The chemical problem at this site on the HPr domain-containing protein was to cover a largely helical patch of methionine, isoleucine and alanine while accommodating the glutamines, serines and charged side chains around it. The binder was a 94-residue minibinder. All structures and outcomes here are predictions from a structural model, plausible but unverified by measurement.

Target sequence: MIEKPVKINLSTGLEARPVAQLVQVASQYNSEIHVKVGEKKVNAKSIMGMMTLGLDAGEEVTLLVNGEDEEDAIHSIEKYLSNQ

Starting binder: SKRSERLILEVLILTAELIEAVKKGKASKKDQAKAIEEIVKEAKKMKLKDVKRVLSLFDPNPEDYPDEAKEVVEPLFSKKIAQAKVLEEKGENQ

Backbone model:
């Protein structure tokens, strides 16, 4: 299992379009993937869940990734959040 | 395939944008109905396995659903995507 803090480098934060793109990326991996913000822990493969976060630019989230492809999964998700 | 992933992404984006608009109070019932018709239209272009994948991304756990999204998504995806899938299968057999 990997637990890693990541800063959202998106000028508008994590709005609907970035959320949809992130969920698509996450869905390509077998690993369980969660995004944690404060007390909220949300399945990154759930558009419904991810839309609840309402994250602003510069906010930090914690990625929780557990599975056989966890290294590949976290790399792709971190790359997306950093380069949007 | 790249075409399949593009269609999946397009449907995901359209749906997420609808949910966001409803959450912000910027989508009337008429706007919601129109957006749902567009999402169903795009979903009809998808392979059945890809439709099932999209559905799983919108209905994994009830605990993940915000109240605003539940009102939009429950009728939209359990019904409209299933209807699009059935129409696609009938079209292929006819």
């Amino acid at each position: 299992m990997i637990e890693k803090p990541v800063k959202i480098n998106l000028s508008t934060g994590l709005e609907a379009r970035p959320v949809a793109q992130l969920v698509q990326v996450a869905s390509q991996y077998n690993s369980e993937i969660h995004v944690k913000v404060g007390e909220k822990k949300v399945n990154a493969k759930s558009i419904m869940g991810m839309m609840t976060l309402g994250l602003d630019a510069g906010e930090e989230v914690t990625l929780l990734v557990n599975g056989e492809d966890e290294e590949d999964a976290i790399h792709s998700i971190e790359k997306y959040l950093s380069n949007q | 395939s790249k075409r399949s992933e593009r269609l999946i992404l397009e449907v995901l984006i359209l749906t997420a944008e609808l949910i966001e608009a409803v959450k912000k109070g910027k989508a009337s019932k008429k706007d919601q109905a129109k957006a749902i018709e567009e999402i169903v239209k795009e979903a009809k272009k998808m392979k059945l396995k890809d439709v099932k994948r999209v559905l799983s991304l919108f209905d994994p756990n009830p605990e993940d659903y915000p109240d605003e999204a539940k009102e939009v998504v429950e009728p939209l995806f359990s019904k409209k995507i299933a209807q699009a899938k059935v129409l696609e299968e009938k079209g292929e057999n006819q």

Each trial edited the parent, the best design up to that point. The first was I13E+L57F+Y65L+E89K. Binder Ile13 had rested on target Arg17 and Ala20, and Tyr65 on target Met48, while Glu89 had no steady contact. Binder Leu57 had lain against target Val23, Ser27 and Lys45, with a backbone hydrogen bond to Ile47. Computed against the parent, the outcome was negative for binding. No reliable pose emerged, so the cause stayed unclear.

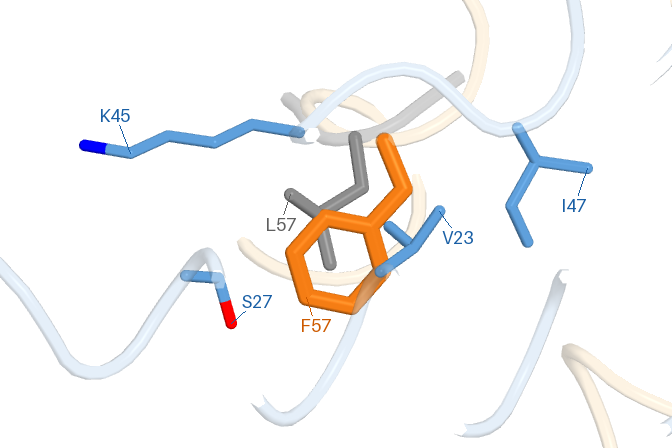
L57F beside target Val23, Ser27, Lys45 and Ile47, with the old side chain gray, the new one orange and the target's residues blue. The close-ups each come from a single predicted structure, whose polar contacts are dashed; the text follows the consensus of the predictions, so the two can differ.

D59G changed a loop aspartate with no lasting target contact. The binder with this edit was predicted to match the parent. Gly59 grazed target Ser46 and binder Glu17 gained a salt bridge to target Arg17, apparently without net benefit.

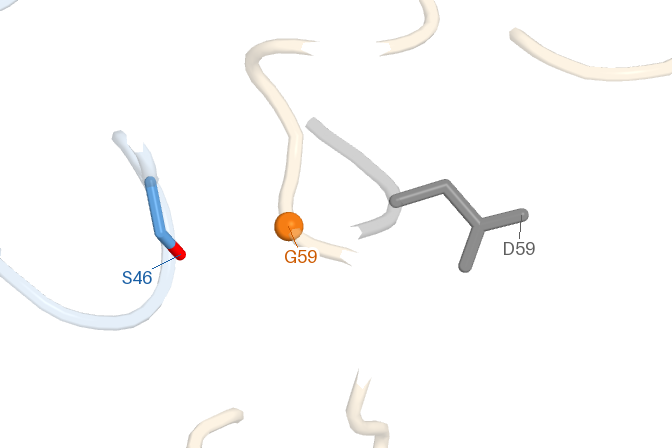
D59G beside target Ser46.

R53K replaced a helix 3 arginine that hydrogen-bonded to target Ser27. Compared with the parent, it produced equivalent predicted binding. The lysine only brushed Ser27, and some contacts with target Gln24 and Met51 lapsed, suggesting that these interactions were dispensable.

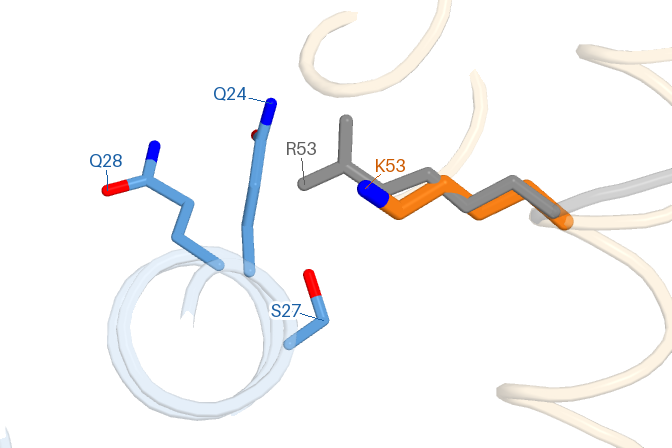
R53K beside target Gln24, Ser27 and Gln28.

L9H+R53P changed that same arginine and helix 1 Leu9, which had leaned on target Gln21 and Gln24. In terms of predicted binding, this was a large step backward. The pose was uncertain. Proline may have disrupted helix 3, or histidine may have packed poorly in place of leucine.

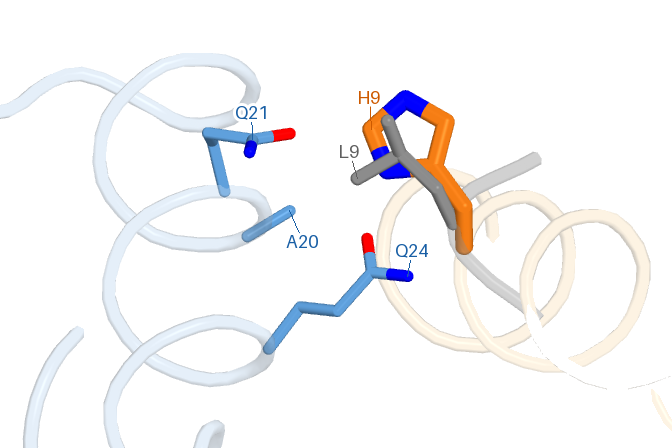
L9H beside target Ala20, Gln21 and Gln24.

Next came P60N, at a loop proline without steady target contact, and the resulting binder was modelled as binding about as tightly as the parent. Asn60 settled against target Ser46 and binder Glu17 paired with target Arg17, so added contacts did not necessarily signal a gain.

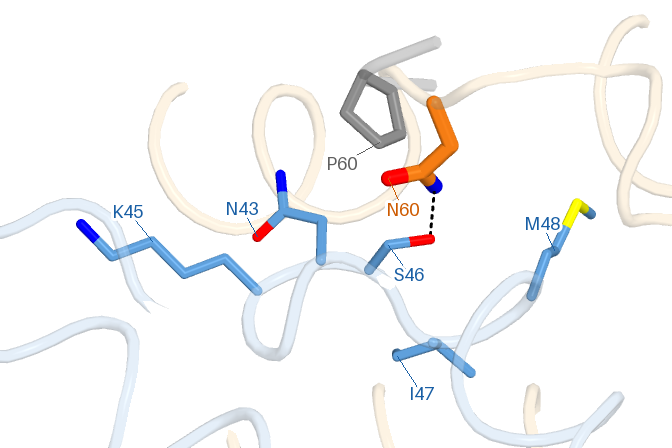
P60N beside target Asn43, Lys45, Ser46, Ile47 and Met48.

F77K replaced a helix 4 phenylalanine that had no regular contact with the target. The computed outcome was positive for binding, and this design became the parent. Lys77 made no steady contact either. Binder Leu12 reached target Ala20 and binder Glu17 bridged to target Arg17, while binder Glu20 left target Met51. That bridge had also appeared in neutral trials, so the contacts did not clearly explain the gain.

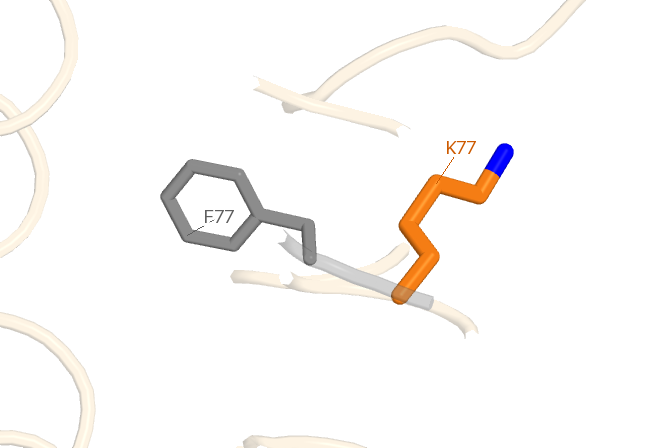
F77K, with no target residue close enough to draw.

A69K changed a helix 4 alanine that sat against target Met48. This binder was predicted to underperform the parent. Lys69 found no stable partner, although helix 1 gained contacts with target Val23, Ile47 and Met51. A long, charged side chain probably suited the methionine less than a small nonpolar one.

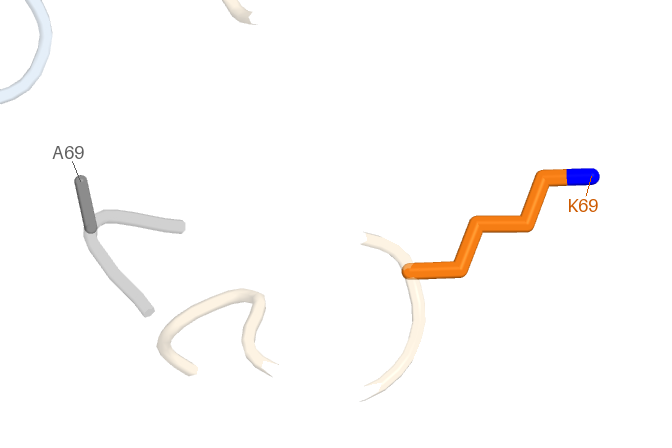
A69K, with the old binder laid onto the new pose and no target residue close enough to draw.

In R6K+I13E+Y65L+K70R, binder Ile13 had touched target Arg17 and Ala20, Tyr65 had covered target Met48, Lys70 had skimmed it, and Arg6 had no steady partner. Together the edits produced looser predicted binding than the parent. Glu13 kept both contacts, adding a salt bridge to target Arg17 and a hydrogen bond to Gln21. Leu65 still met target Met48, but binder Arg70 and Ala69 did not. The cost of stripping water from glutamate, or thinner cover over the methionine, may have outweighed the new bonds.

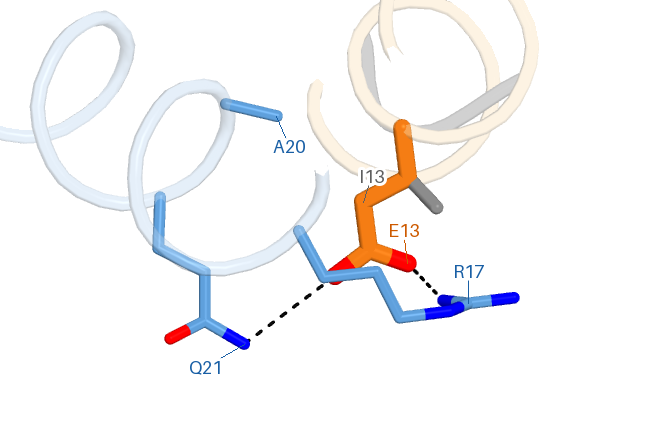
I13E beside target Arg17, Ala20 and Gln21.

L12I+A16F+L57D+A69V altered several nonpolar contacts. Binder Leu12 had touched target Ala20, Gln24 and Ile47, and binder Ala16 the target's own Ala16 and Ile47. Leu57 had occupied the patch at target Val23, and Ala69 had met target Met48. For predicted binding, this was a large step back from the parent, with no dependable pose. Crowding by Phe16 or burial of charged Asp57 were plausible causes, neither isolated.

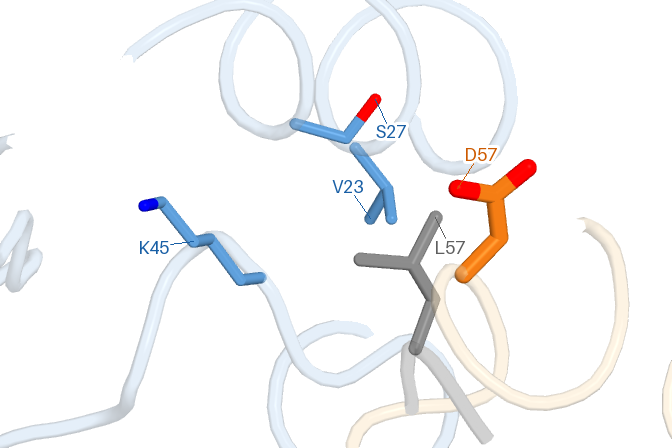
L57D beside target Val23, Ser27 and Lys45, with the variant laid onto the earlier design's pose.

E5N+A16D+E17A+R53S was evaluated next. Binder Glu5 had hydrogen-bonded to target Gln24 and Gln28, while the other three had met target Ala16 and Ile47, Arg17, and Ser27, respectively. The result was expected to bind far more loosely than the parent. The model could not place it reliably. A carboxylate facing nonpolar surface, or the loss of polar partners, could have been responsible.

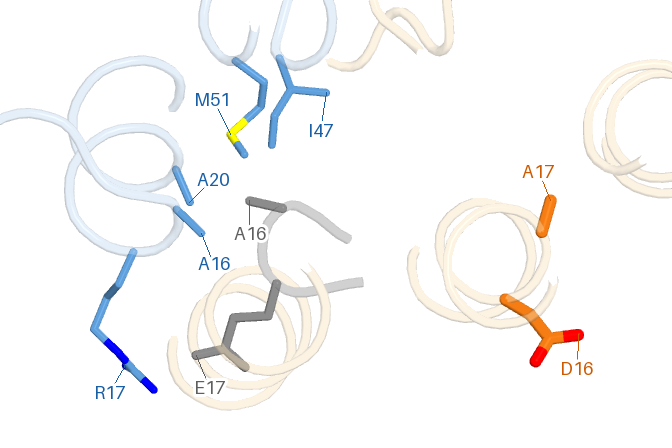
A16D+E17A beside target Ala16, Arg17, Ala20, Ile47 and Met51, with the variant laid onto the earlier design's pose.

E5N+I8Y+I13W+Y65V again replaced binder Glu5, along with Ile8, which grazed target Gln24, Ile13, on target Arg17 and Ala20, and Tyr65, on target Met48. The computed outcome against the parent was strongly negative for binding. No pose was trustworthy, but two new aromatic rings on helix 1 may have been too bulky for a close fit.

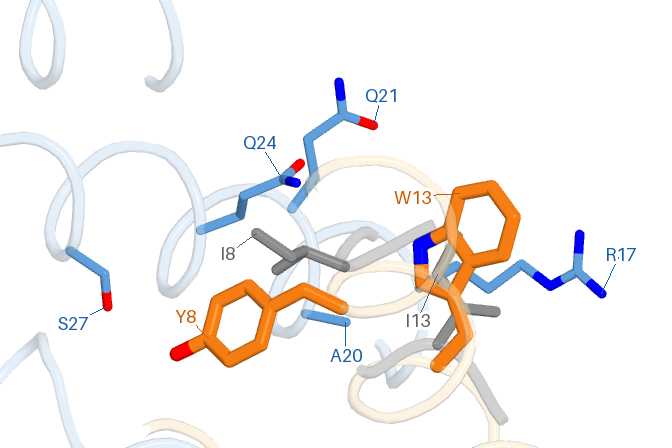
I13W+I8Y beside target Arg17, Ala20, Gln21, Gln24 and Ser27.

D59G+P75V changed a loop aspartate and a helix 4 proline, neither in steady contact with the target. This binder was predicted to outbind the parent and replaced it. Gly59 brushed target Ser46, binder Phe58 regained target Met48 as Val73 lost it, and binder Leu12 left target Ala20. Val75 made no lasting contact. Removing proline may have steadied the helix, since D59G alone had been neutral, though on an earlier parent.

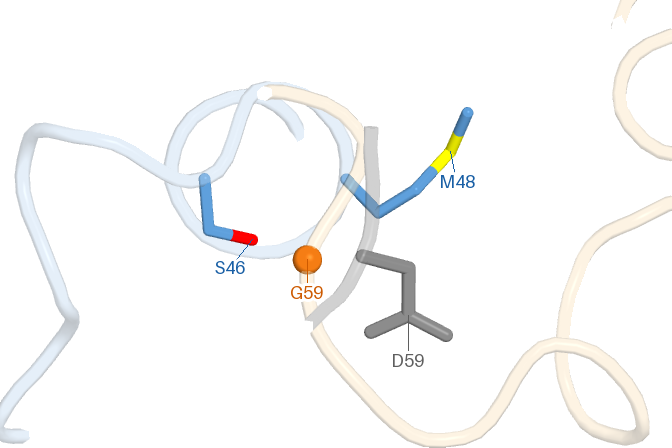
D59G beside target Ser46 and Met48.

In L48V+R53K+K80L+Q83R, only binder Arg53 had held a steady target contact, a hydrogen bond to Ser27. Compared with the parent, the set produced tighter predicted binding and was carried forward. Lys53 bonded to that serine's backbone, binder Ala16 reached target Met51, and binder Pro66 met target Met48 and Thr52. Binder Glu5 and Glu20 each lost a hydrogen bond, and Ala69 left target Met48. The binder may have reseated toward nonpolar packing, but no single edit could be credited.

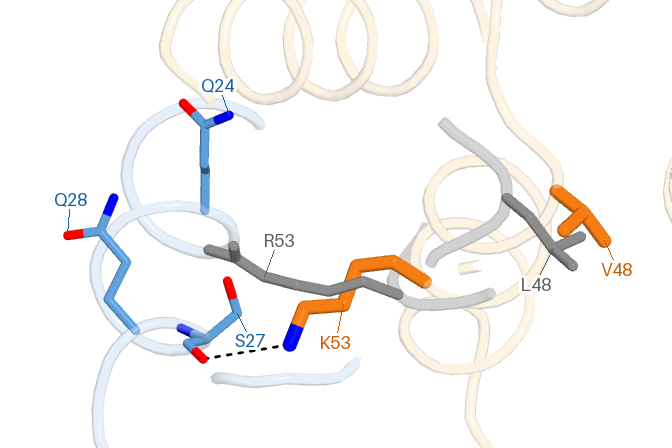
R53K+L48V with target Gln24, Ser27 and Gln28.

E20K+F58W changed binder Glu20, which lay on target Ala16, and Phe58, which covered target Ile47 and Met48 and made a backbone hydrogen bond to Ser46. In predicted binding, the pair was a large step backward from the parent. Lys20 formed a salt bridge with target Glu15, and Trp58 kept the packing but lost the hydrogen bond. The larger ring may have displaced the backbone, though the charge reversal could also have mattered.

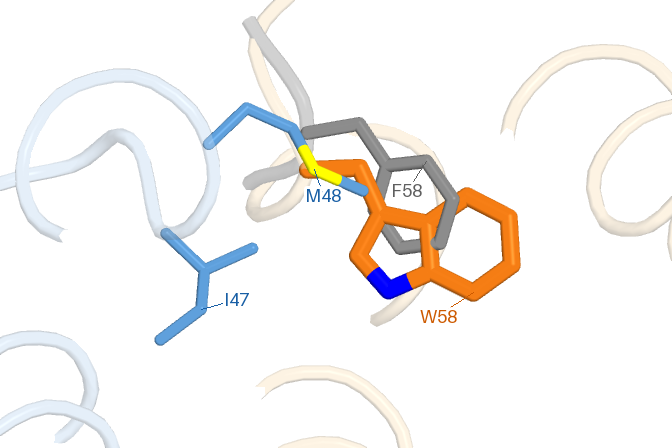
F58W beside target Ile47 and Met48.

Then came I13V+I19V+E20W+D64Y. Binder Ile13 had touched target Arg17 and Ala20, Ile19 target Met48 and Met51, and Glu20 target Ala16, while loop Asp64 had skimmed target Met48, Gly49 and Thr52. The result was modelled as a looser binder than the parent. Val19 and Tyr64 kept their partners, but Val13 lost target Ala20, Trp20 shifted to target Met51, and binder Phe58 left target Ile47. Poorer packing was a likely cause.

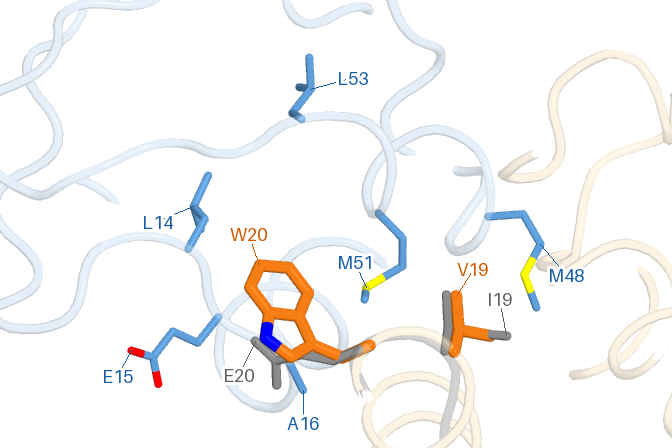
E20W+I19V beside target Leu14, Glu15, Ala16, Met48, Met51 and Leu53.

A16Y enlarged the helix 1 alanine nestled against target Ala16, Ile47 and Met51. Computed against the parent, it was negative for binding. Tyr16 added contacts with target Glu15 and Val19 and a hydrogen bond to the backbone of target Leu14. However, binder Leu9, Ile13 and Glu20 lost target Gln24, Ala20 and Ala16, respectively, suggesting that the ring levered helix 1 out of position.

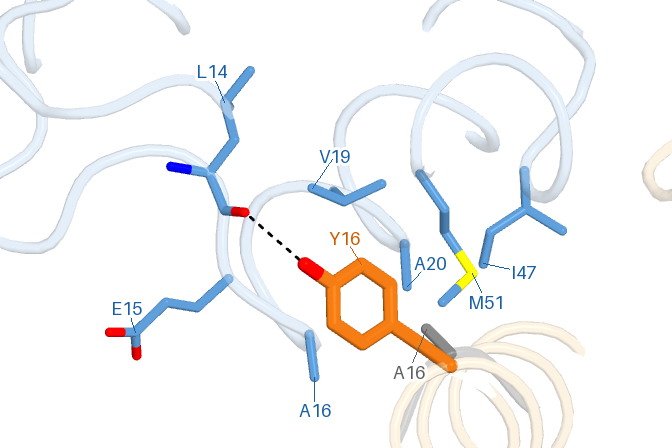
A16Y beside target Leu14, Glu15, Ala16, Val19, Ala20, Ile47 and Met51.

The best design overall carried L48V+R53K+D59G+P75V+F77K+K80L+Q83R. It was predicted to bind far better than the start, with a confidently modelled interface.

Final binder: SKRSERLILEVLILTAELIEAVKKGKASKKDQAKAIEEIVKEAKKMKVKDVKKVLSLFGPNPEDYPDEAKEVVEVLKSKLIARAKVLEEKGENQ

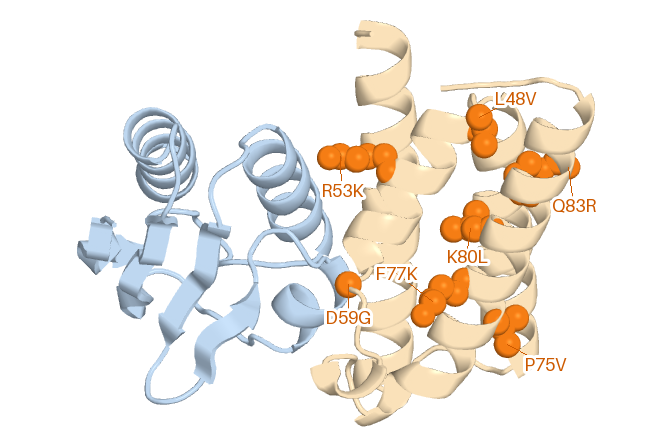
The whole final complex, with the target pale blue, the binder pale orange and side chains that differ from the start as orange spheres.

The predictions favored an aliphatic face on binder helix 1: Leu9 against target Ala20, Gln21 and Gln24, Ile13 against target Arg17 and Ala20, a small Ala16 against target Ala16, Ile47 and Met51, and Ile19 across both methionines. Binder Leu57 and Phe58 combined hydrophobic packing with backbone hydrogen bonds to target Ile47 and Ser46, while binder Tyr65, Pro66 and Val73 surrounded target Met48 with rings and nonpolar surface. Binder Glu5, Lys23 and Lys53 supplied further hydrogen bonds, with position 53 accepting either lysine or arginine.

The predictions disfavored bulk at binder position 16 and lysine at 69. Sets that put acids at 13, 16 or 57, or larger rings at 13, 20, 57 or 58, also fared poorly, though those edits were never isolated. New salt bridges were an unreliable guide. Every predicted gain kept the hydrophobic contact residues and included edits outside the interface.